# Mutating a nanobody against an AraC effector-binding domain-containing protein

The target was an AraC effector-binding domain-containing protein, with this sequence: MKYRIVKKRPFSIVGFKKQVPVVTEGTNPEIEAMRELLTDEVMEDLSNLADTEPFGIISVSQATTNELDEPMIDHYLGVAVSSGQTKSYDVLPVERTDWAVFEAVGQFPESLESLWHEIFTEWLPNADYVINEAIPLLWNAEDYTADTKNPVCEVWIPVTPK

The starting nanobody, numbered sequentially rather than by an antibody scheme, was: QVQLAESGGGLVQAGGSLRLSCAASGRKVSFSNMGWFRQAPGKERDFVAGILLIAIFKYYADSVKGRFTITRDNYKNTLYLQMDSLKPEDTAVYYCKGNKSLNIFSDKDAVWGQGTLVTVSS

Modelled complex:
Amino acid sequence: MKYRIVKKRPFSIVGFKKQVPVVTEGTNPEIEAMRELLTDEVMEDLSNLADTEPFGIISVSQATTNELDEPMIDHYLGVAVSSGQTKSYDVLPVERTDWAVFEAVGQFPESLESLWHEIFTEWLPNADYVINEAIPLLWNAEDYTADTKNPVCEVWIPVTPK
Amino acid sequence: QVQLAESGGGLVQAGGSLRLSCAASGRKVSFSNMGWFRQAPGKERDFVAGILLIAIFKYYADSVKGRFTITRDNYKNTLYLQMDSLKPEDTAVYYCKGNKSLNIFSDKDAVWGQGTLVTVSS
Repeated sequence: MKYRIVKKRPFSIVGFKKQVPVVTEGTNPEIEAMRELLTDEVMEDLSNLADTEPFGIISVSQATTNELDEPMIDHYLGVAVSSGQTKSYDVLPVERTDWAVFEAVGQFPESLESLWHEIFTEWLPNADYVINEAIPLLWNAEDYTADTKNPVCEVWIPVTPK
Repeated sequence: QVQLAESGGGLVQAGGSLRLSCAASGRKVSFSNMGWFRQAPGKERDFVAGILLIAIFKYYADSVKGRFTITRDNYKNTLYLQMDSLKPEDTAVYYCKGNKSLNIFSDKDAVWGQGTLVTVSS
């Protein structure tokens, strides 16, 4: 399995945050609905703010609970910004860490699903790295719309050396 | 504190099916990862199947892929393992695990059930 190590200084995911219920089958309709917030005007703003890897529209999900102690997901959808400029968008700070970066090429969604499977069943059990548990994983899906013959997506796993 | 309790184990003939349940009770916690492990007599505990809750993604050990299916009922707060086409080598005590870590193999802050015995006769 091919991957690269990227050393990143602190940055932010700038865009939208929404707390959504956990879904275990199919797609999460509330996460899908978040993409409607990416109007042409918003996309222009975010594209002007974006200045660092990972490029494109970035997804982050973190396990959490609501006021009733029910399991939820905090989901972020945005762009990576190192300048500190956020306008009025929601912000997820990302602390300094190293990243294991995995690339999938091919037809969405199958290519991303295959990548997730390889990471969690093959790479993770044998990794020379420890997951940095303080930092959420990221994935981009700039080719999520499949508007090219060979769409590319990336999974970014926060790591430290063993 | 949260507690996990497995049920549904038993004796079944090769080629048969069983469904294991893992009920969570007590204080609710947000797991990032849940899964099933098994331990055959005299062997180490092996990974069987997992579900990454933050990305709605299921993953399986090669030995069970295509035969076992992991699911979760969020309303009942219950994790399931549907086991089809069972073989004698599937005989083991099956354990449910919940984890805040993305790494299902980490034992830091992990919650384990007590186990349920599955015996598959030839």

All structures and binding effects described here came from computation, and none was measured.

Step 1. Ile56Pro and Phe57Ile, both in CDR2, left computed binding about level with the starting design, which remained the reference. Ile56 had rested against the target's Val23, Thr24, Glu25 and Asn28, and proline kept only the first two. At position 57, isoleucine retained the target's Glu113 and Trp116 but gave up His117. The lost contacts apparently mattered little, or were offset.

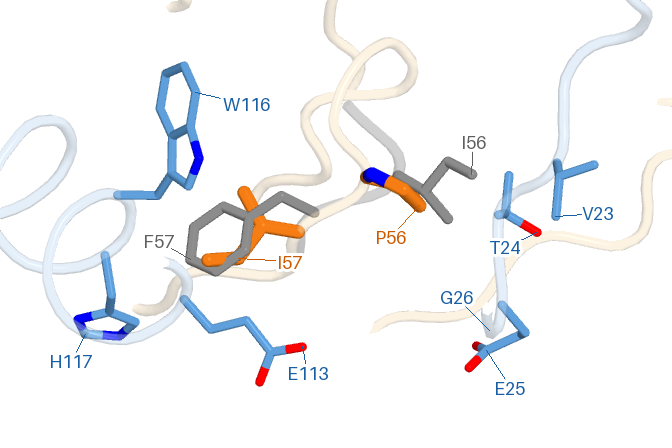
Ile56Pro and Phe57Ile near target Val23, Thr24, Trp116 and His117, with old side chains gray, new ones orange and target residues blue. Only one of the repeated predictions is pictured each time, with dashes for its possible hydrogen bonds; some don't hold up in repeat predictions, and the text doesn't count them.

Step 2. Leu52Met in CDR2 was predicted to impair binding and was dropped. Leucine had lain against Trp116 and Phe120, aromatic residues on a target helix. Methionine is also hydrophobic, but longer and more flexible, and may have fitted less well. The mutant could not be placed reliably on the target, so this remained a guess.

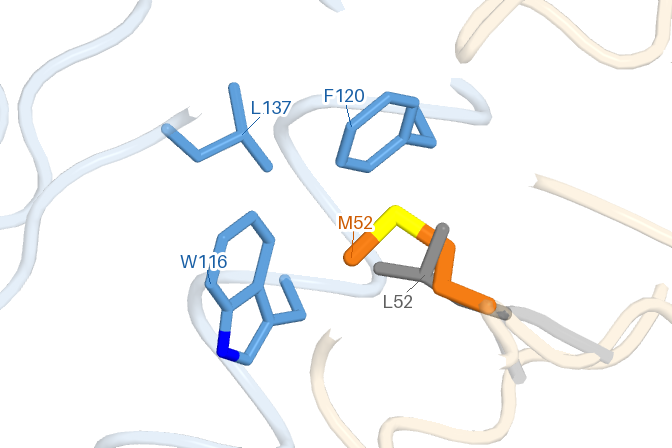
Leu52Met beside target Trp116, Phe120 and Leu137.

Step 3. With Leu102Arg and Phe105Val in CDR3, computed binding went down sharply, and the reference stood. Leu102 had touched the target's Leu137, and Phe105 its Pro125. Putting a charge at one hydrophobic contact and shrinking the side chain at another could each have been costly, but no dependable complex emerged to show how.

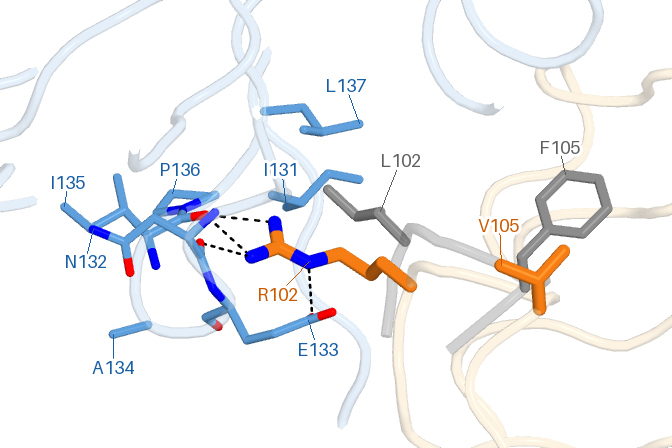
Leu102Arg and Phe105Val with the target stretch from Ile131 to Leu137.

Step 4. Tyr59Leu in CDR2, paired with Phe105Val, scored below the reference and was discarded. Tyr59 had leaned on the target's Phe120 and Thr121. Both mutations replaced a broad aromatic ring with a smaller aliphatic group, plausibly covering less of the target. The binding geometry was uncertain, and neither mutation could be blamed alone.

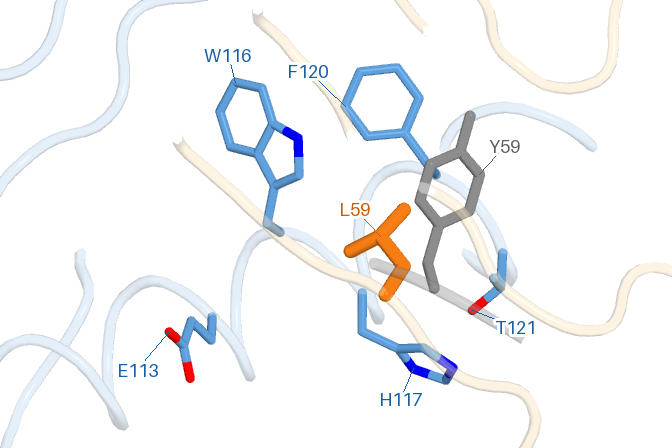
Tyr59Leu near target His117, Phe120 and Thr121.

Step 5. Leu52Ile with Tyr59Lys gave a large predicted loss, so neither was kept. Both original residues had contacted the target's Phe120. Isoleucine branches closer to the backbone than leucine, while lysine offers a flexible, charged chain in place of a ring. With no trustworthy model of this complex, the suggestion that Tyr59's ring mattered rested only on its removal in both this step and the previous one.

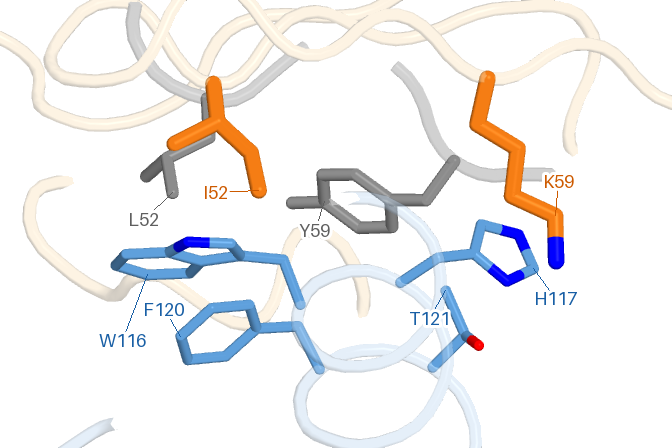
Tyr59Lys and Leu52Ile beside target Trp116, His117, Phe120 and Thr121.

Step 6. Ala55Pro and Ile56Asn in CDR2 were predicted to improve binding, and this design became the reference. Ala55 had only grazed the target's Trp116, whereas proline packed against it and may also have stiffened the loop. Asn56 exchanged isoleucine's packing for a hydrogen bond to the target's Gly26 backbone.

Elsewhere, the binder's Tyr75 met Pro71, and Leu102 gained packing on Ile131 and a backbone hydrogen bond to Glu133. Its Lys28 and Ser30 lost their hold on the target's Asp69, Ala63 and Thr64. The gain could not be assigned to either mutation separately.

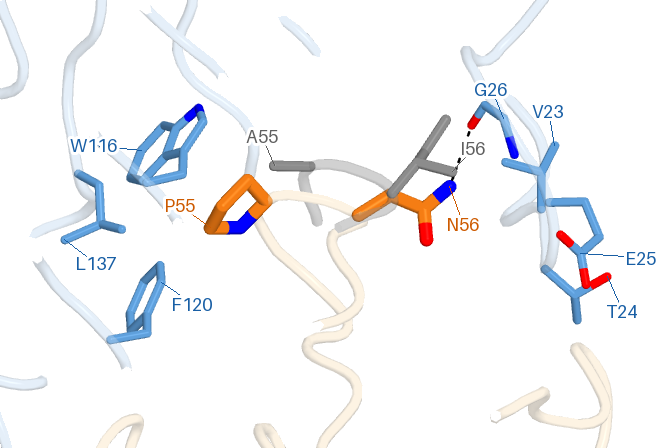
Ile56Asn and Ala55Pro with target Val23 through Gly26, Trp116, Phe120 and Leu137.

Step 7. Phe57Asn was expected to hurt binding badly and was rejected. Phenylalanine had covered the target's Trp116 and His117, and a small polar amide is a poor substitute against such rings. Although the mutant's placement was unreliable, this single change suggested that position 57 needed a hydrophobic side chain.

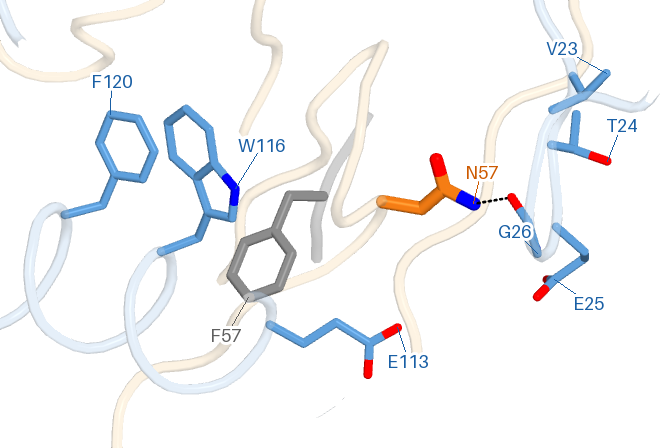
Phe57Asn near target Glu113, Trp116, Phe120 and the Val23 to Gly26 loop.

Step 8. Ile54Met, Pro55Gly and Leu102Ile together scored far below the reference and were set aside. In CDR2, Ile54 had sat against the target's Ser61, Gln62, Ala63 and Ile73, and Pro55 against Trp116. In CDR3, Leu102 had packed on Ile131 and Leu137. Glycine removed both proline's packing surface and its rigidity, while the other changes reshaped hydrophobic contacts. No credible structure was available to separate these effects.

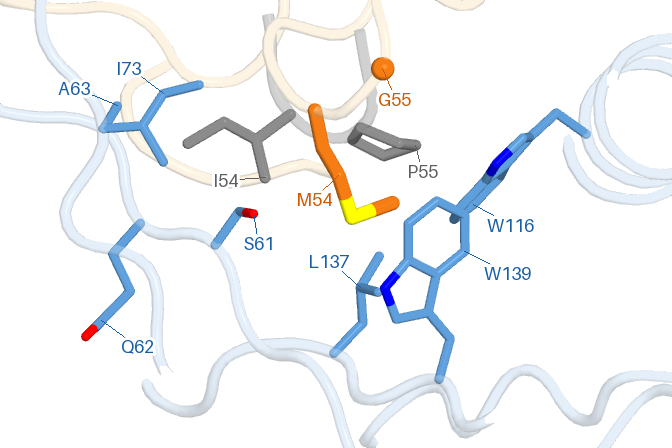
Ile54Met and Pro55Gly among target Ser61, Gln62, Ala63, Ile73 and Trp116.

Step 9. Computed binding fell steeply with Leu52Gly, Ile54Phe and Phe57Thr, leaving the reference unchanged. Glycine removed the side chain that had met the target's Phe120, and threonine offered less hydrophobic surface to Trp116 and His117. Phenylalanine may have been too bulky beside Ser61 and Ile73. These were only possibilities, since the mutant had no convincing bound arrangement.

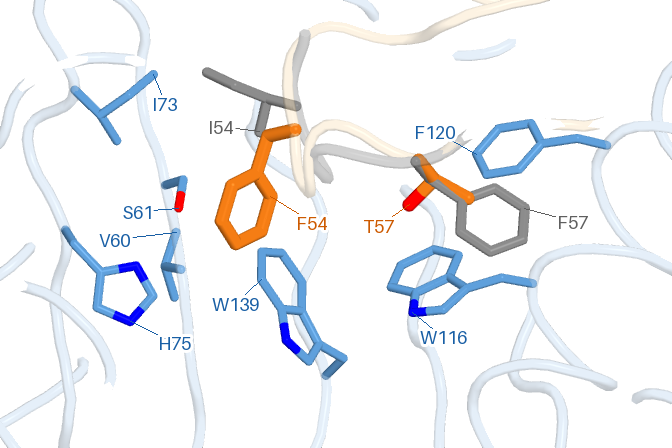
Ile54Phe and Phe57Thr, overlaid on the reference's pose, near target Ser61, Ile73, Trp116 and Phe120.

Step 10. Leu53Trp, Ile54Val and Asn56Pro in CDR2 produced a predicted loss and were not retained. Trp53 kept the target's Val22 but traded Ile73 for Ala63 and Pro71, while the binder's Tyr75 lost Pro71. Val54 preserved isoleucine's contacts. Pro56 lost the hydrogen bond to Gly26 and found no steady partner. New contacts from the binder's Leu52 to Trp116 and Tyr59 to His117 did not compensate, and the bulky tryptophan or the missing hydrogen bond seemed the likelier cause.

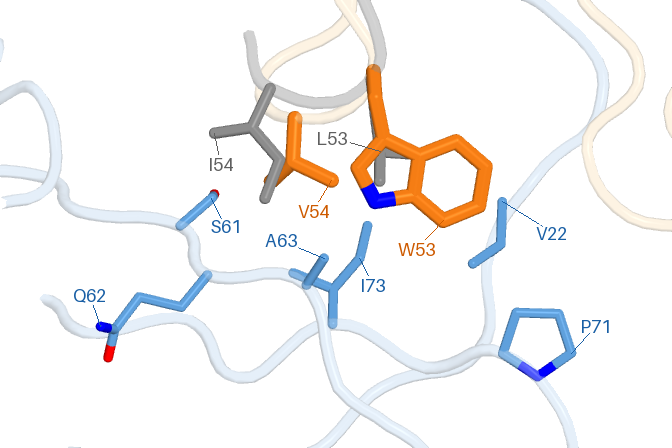
Ile54Val and Leu53Trp with target Val22, Ser61, Ala63, Pro71 and Ile73.

Step 11. Phe57Pro lowered computed binding, so phenylalanine stayed. Proline still touched the target's Trp116 but not His117. Nearby, the binder's Leu53 lost Val22 and Asn56 lost its hydrogen bond to Gly26, although Tyr59 reached His117 and Asp73 reached Thr24. Proline's backbone constraint may have disturbed the neighboring loop residues.

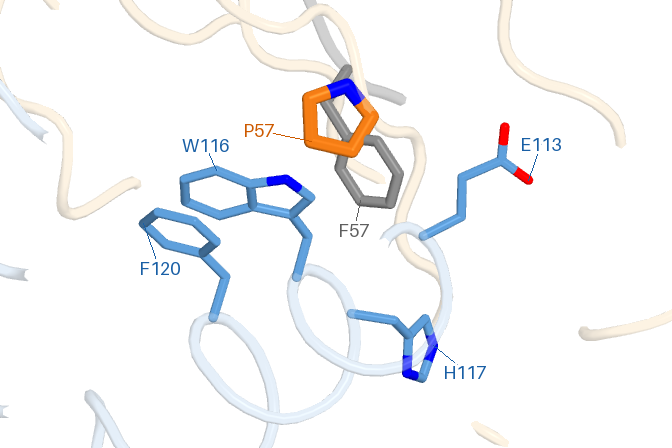
Phe57Pro beside target Glu113, Trp116, His117 and Phe120.

Step 12. Ile54Val with Phe105Tyr brought a predicted gain and became the new reference. Valine kept the target's Ser61, Gln62 and Ile73 but lost Ala63. Tyrosine, like phenylalanine, packed on Pro125, preserving the favorable pairing of an aromatic ring with proline. These contacts did not explain the gain, though the result suggested that Val54 had not been the problem in step 10.

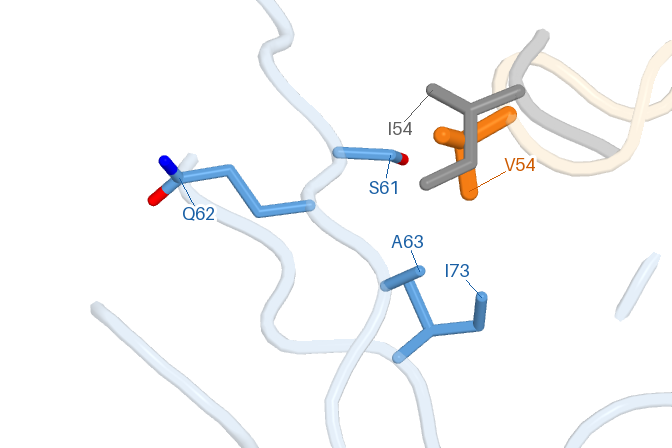
Ile54Val against target Ser61, Gln62, Ala63 and Ile73.

Step 13. Leu52Asn scored above the reference and replaced it. Asparagine touched the target's Phe120 just as leucine had, and the binder's Pro55 gained contact with Leu137. Position 52 therefore did not seem to need a hydrophobic residue. Given the predicted loss with methionine, a compact side chain may have let the loop settle better, although the two were tested in different backgrounds.

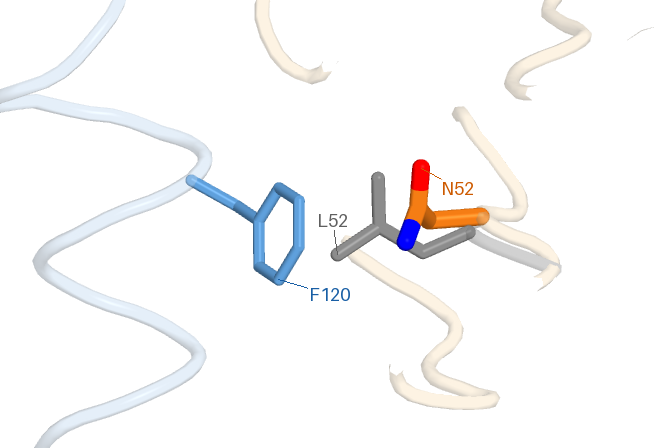
Leu52Asn next to target Phe120.

Step 14. Ser32Lys in CDR1, Phe57Ile in CDR2 and Ser101Arg in CDR3 raised computed binding, and all were carried forward. Ser32 had made no lasting contact, but lysine formed a salt bridge with the target's Glu133 and a hydrogen bond to its backbone. Arg101 packed against that glutamate in place of serine's hydrogen bond.

Ile57 kept the target's Trp116 and Phe120 while releasing Glu113 and His117, and the binder's Leu102 and Tyr105 both gained Phe120. Positive charge around Glu133 and fuller coverage of Phe120 were plausible reasons, but no mutation was isolated.

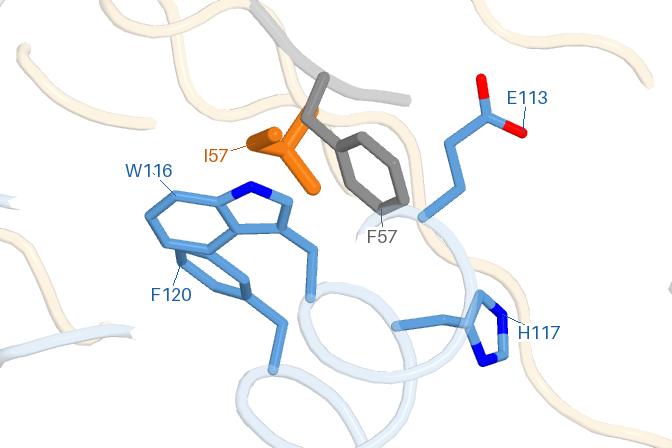
Phe57Ile with target Glu113, Trp116, His117 and Phe120.

Step 15. Arg101Ser and Asn103Asp in CDR3 were predicted to impair binding severely and were rejected. Ser101 regained its hydrogen bond to the target's Glu133. Asp103 still touched Leu124 but lost asparagine's hydrogen bond to its backbone, probably because a carboxylate cannot donate one. The binder also lost Pro55's contact with Trp139, Leu102's with Phe120 and Tyr105's hydrogen bond to the Phe120 backbone. Both mutations made the loop more negative, which may have been unfavorable near Glu133.

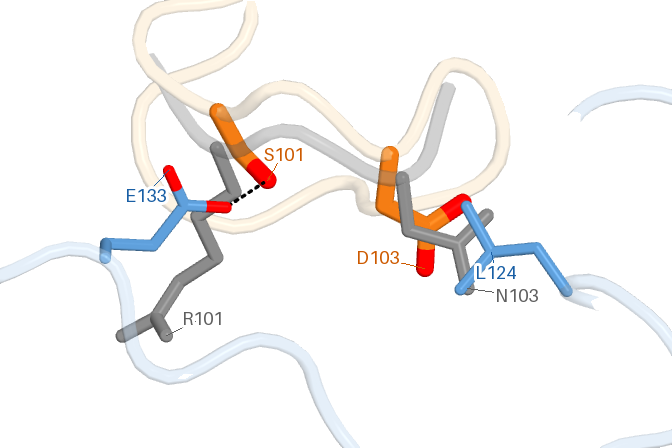
Asn103Asp and Arg101Ser beside target Leu124 and Glu133.

The best design was that of step 14, which scored far above the start and had a confidently predicted interface. It carried Ser32Lys, Leu52Asn, Ile54Val, Ala55Pro, Ile56Asn, Phe57Ile, Ser101Arg and Phe105Tyr.

Its sequence was: QVQLAESGGGLVQAGGSLRLSCAASGRKVSFKNMGWFRQAPGKERDFVAGINLVPNIKYYADSVKGRFTITRDNYKNTLYLQMDSLKPEDTAVYYCKGNKRLNIYSDKDAVWGQGTLVTVSS

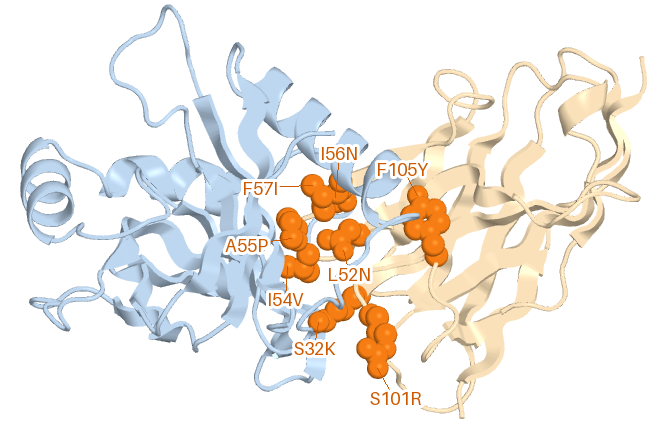
The final complex, with the target pale blue, the binder pale orange and side chains that differ from the start as orange spheres.

Overall, the predictions favored hydrophobic and aromatic coverage of the target's Trp116 and Phe120 and the surface around them. The binder supplied proline at 55, isoleucine or phenylalanine at 57, leucine at 102, and aromatic rings at 59 and 105, the last also reaching the target's Pro125. Compact asparagine suited position 52, and a small branched residue at 54 fitted against the target's Ser61 to Ala63 strand and Ile73. Among polar contacts, the favored design placed Lys32 and Arg101 by the target's Glu133 and a hydrogen-bond donor, Asn103, by the Leu124 backbone.

The clearest mutations to avoid, each predicted to hurt on its own, were methionine at 52 and asparagine or proline at 57. With less certainty, because they came in combinations, the predictions also disfavored bulkier residues at 53 and 54, glycine at 52 or 55, loss of the rings at 59 and 105, replacement of Leu102, and negative charge at 103.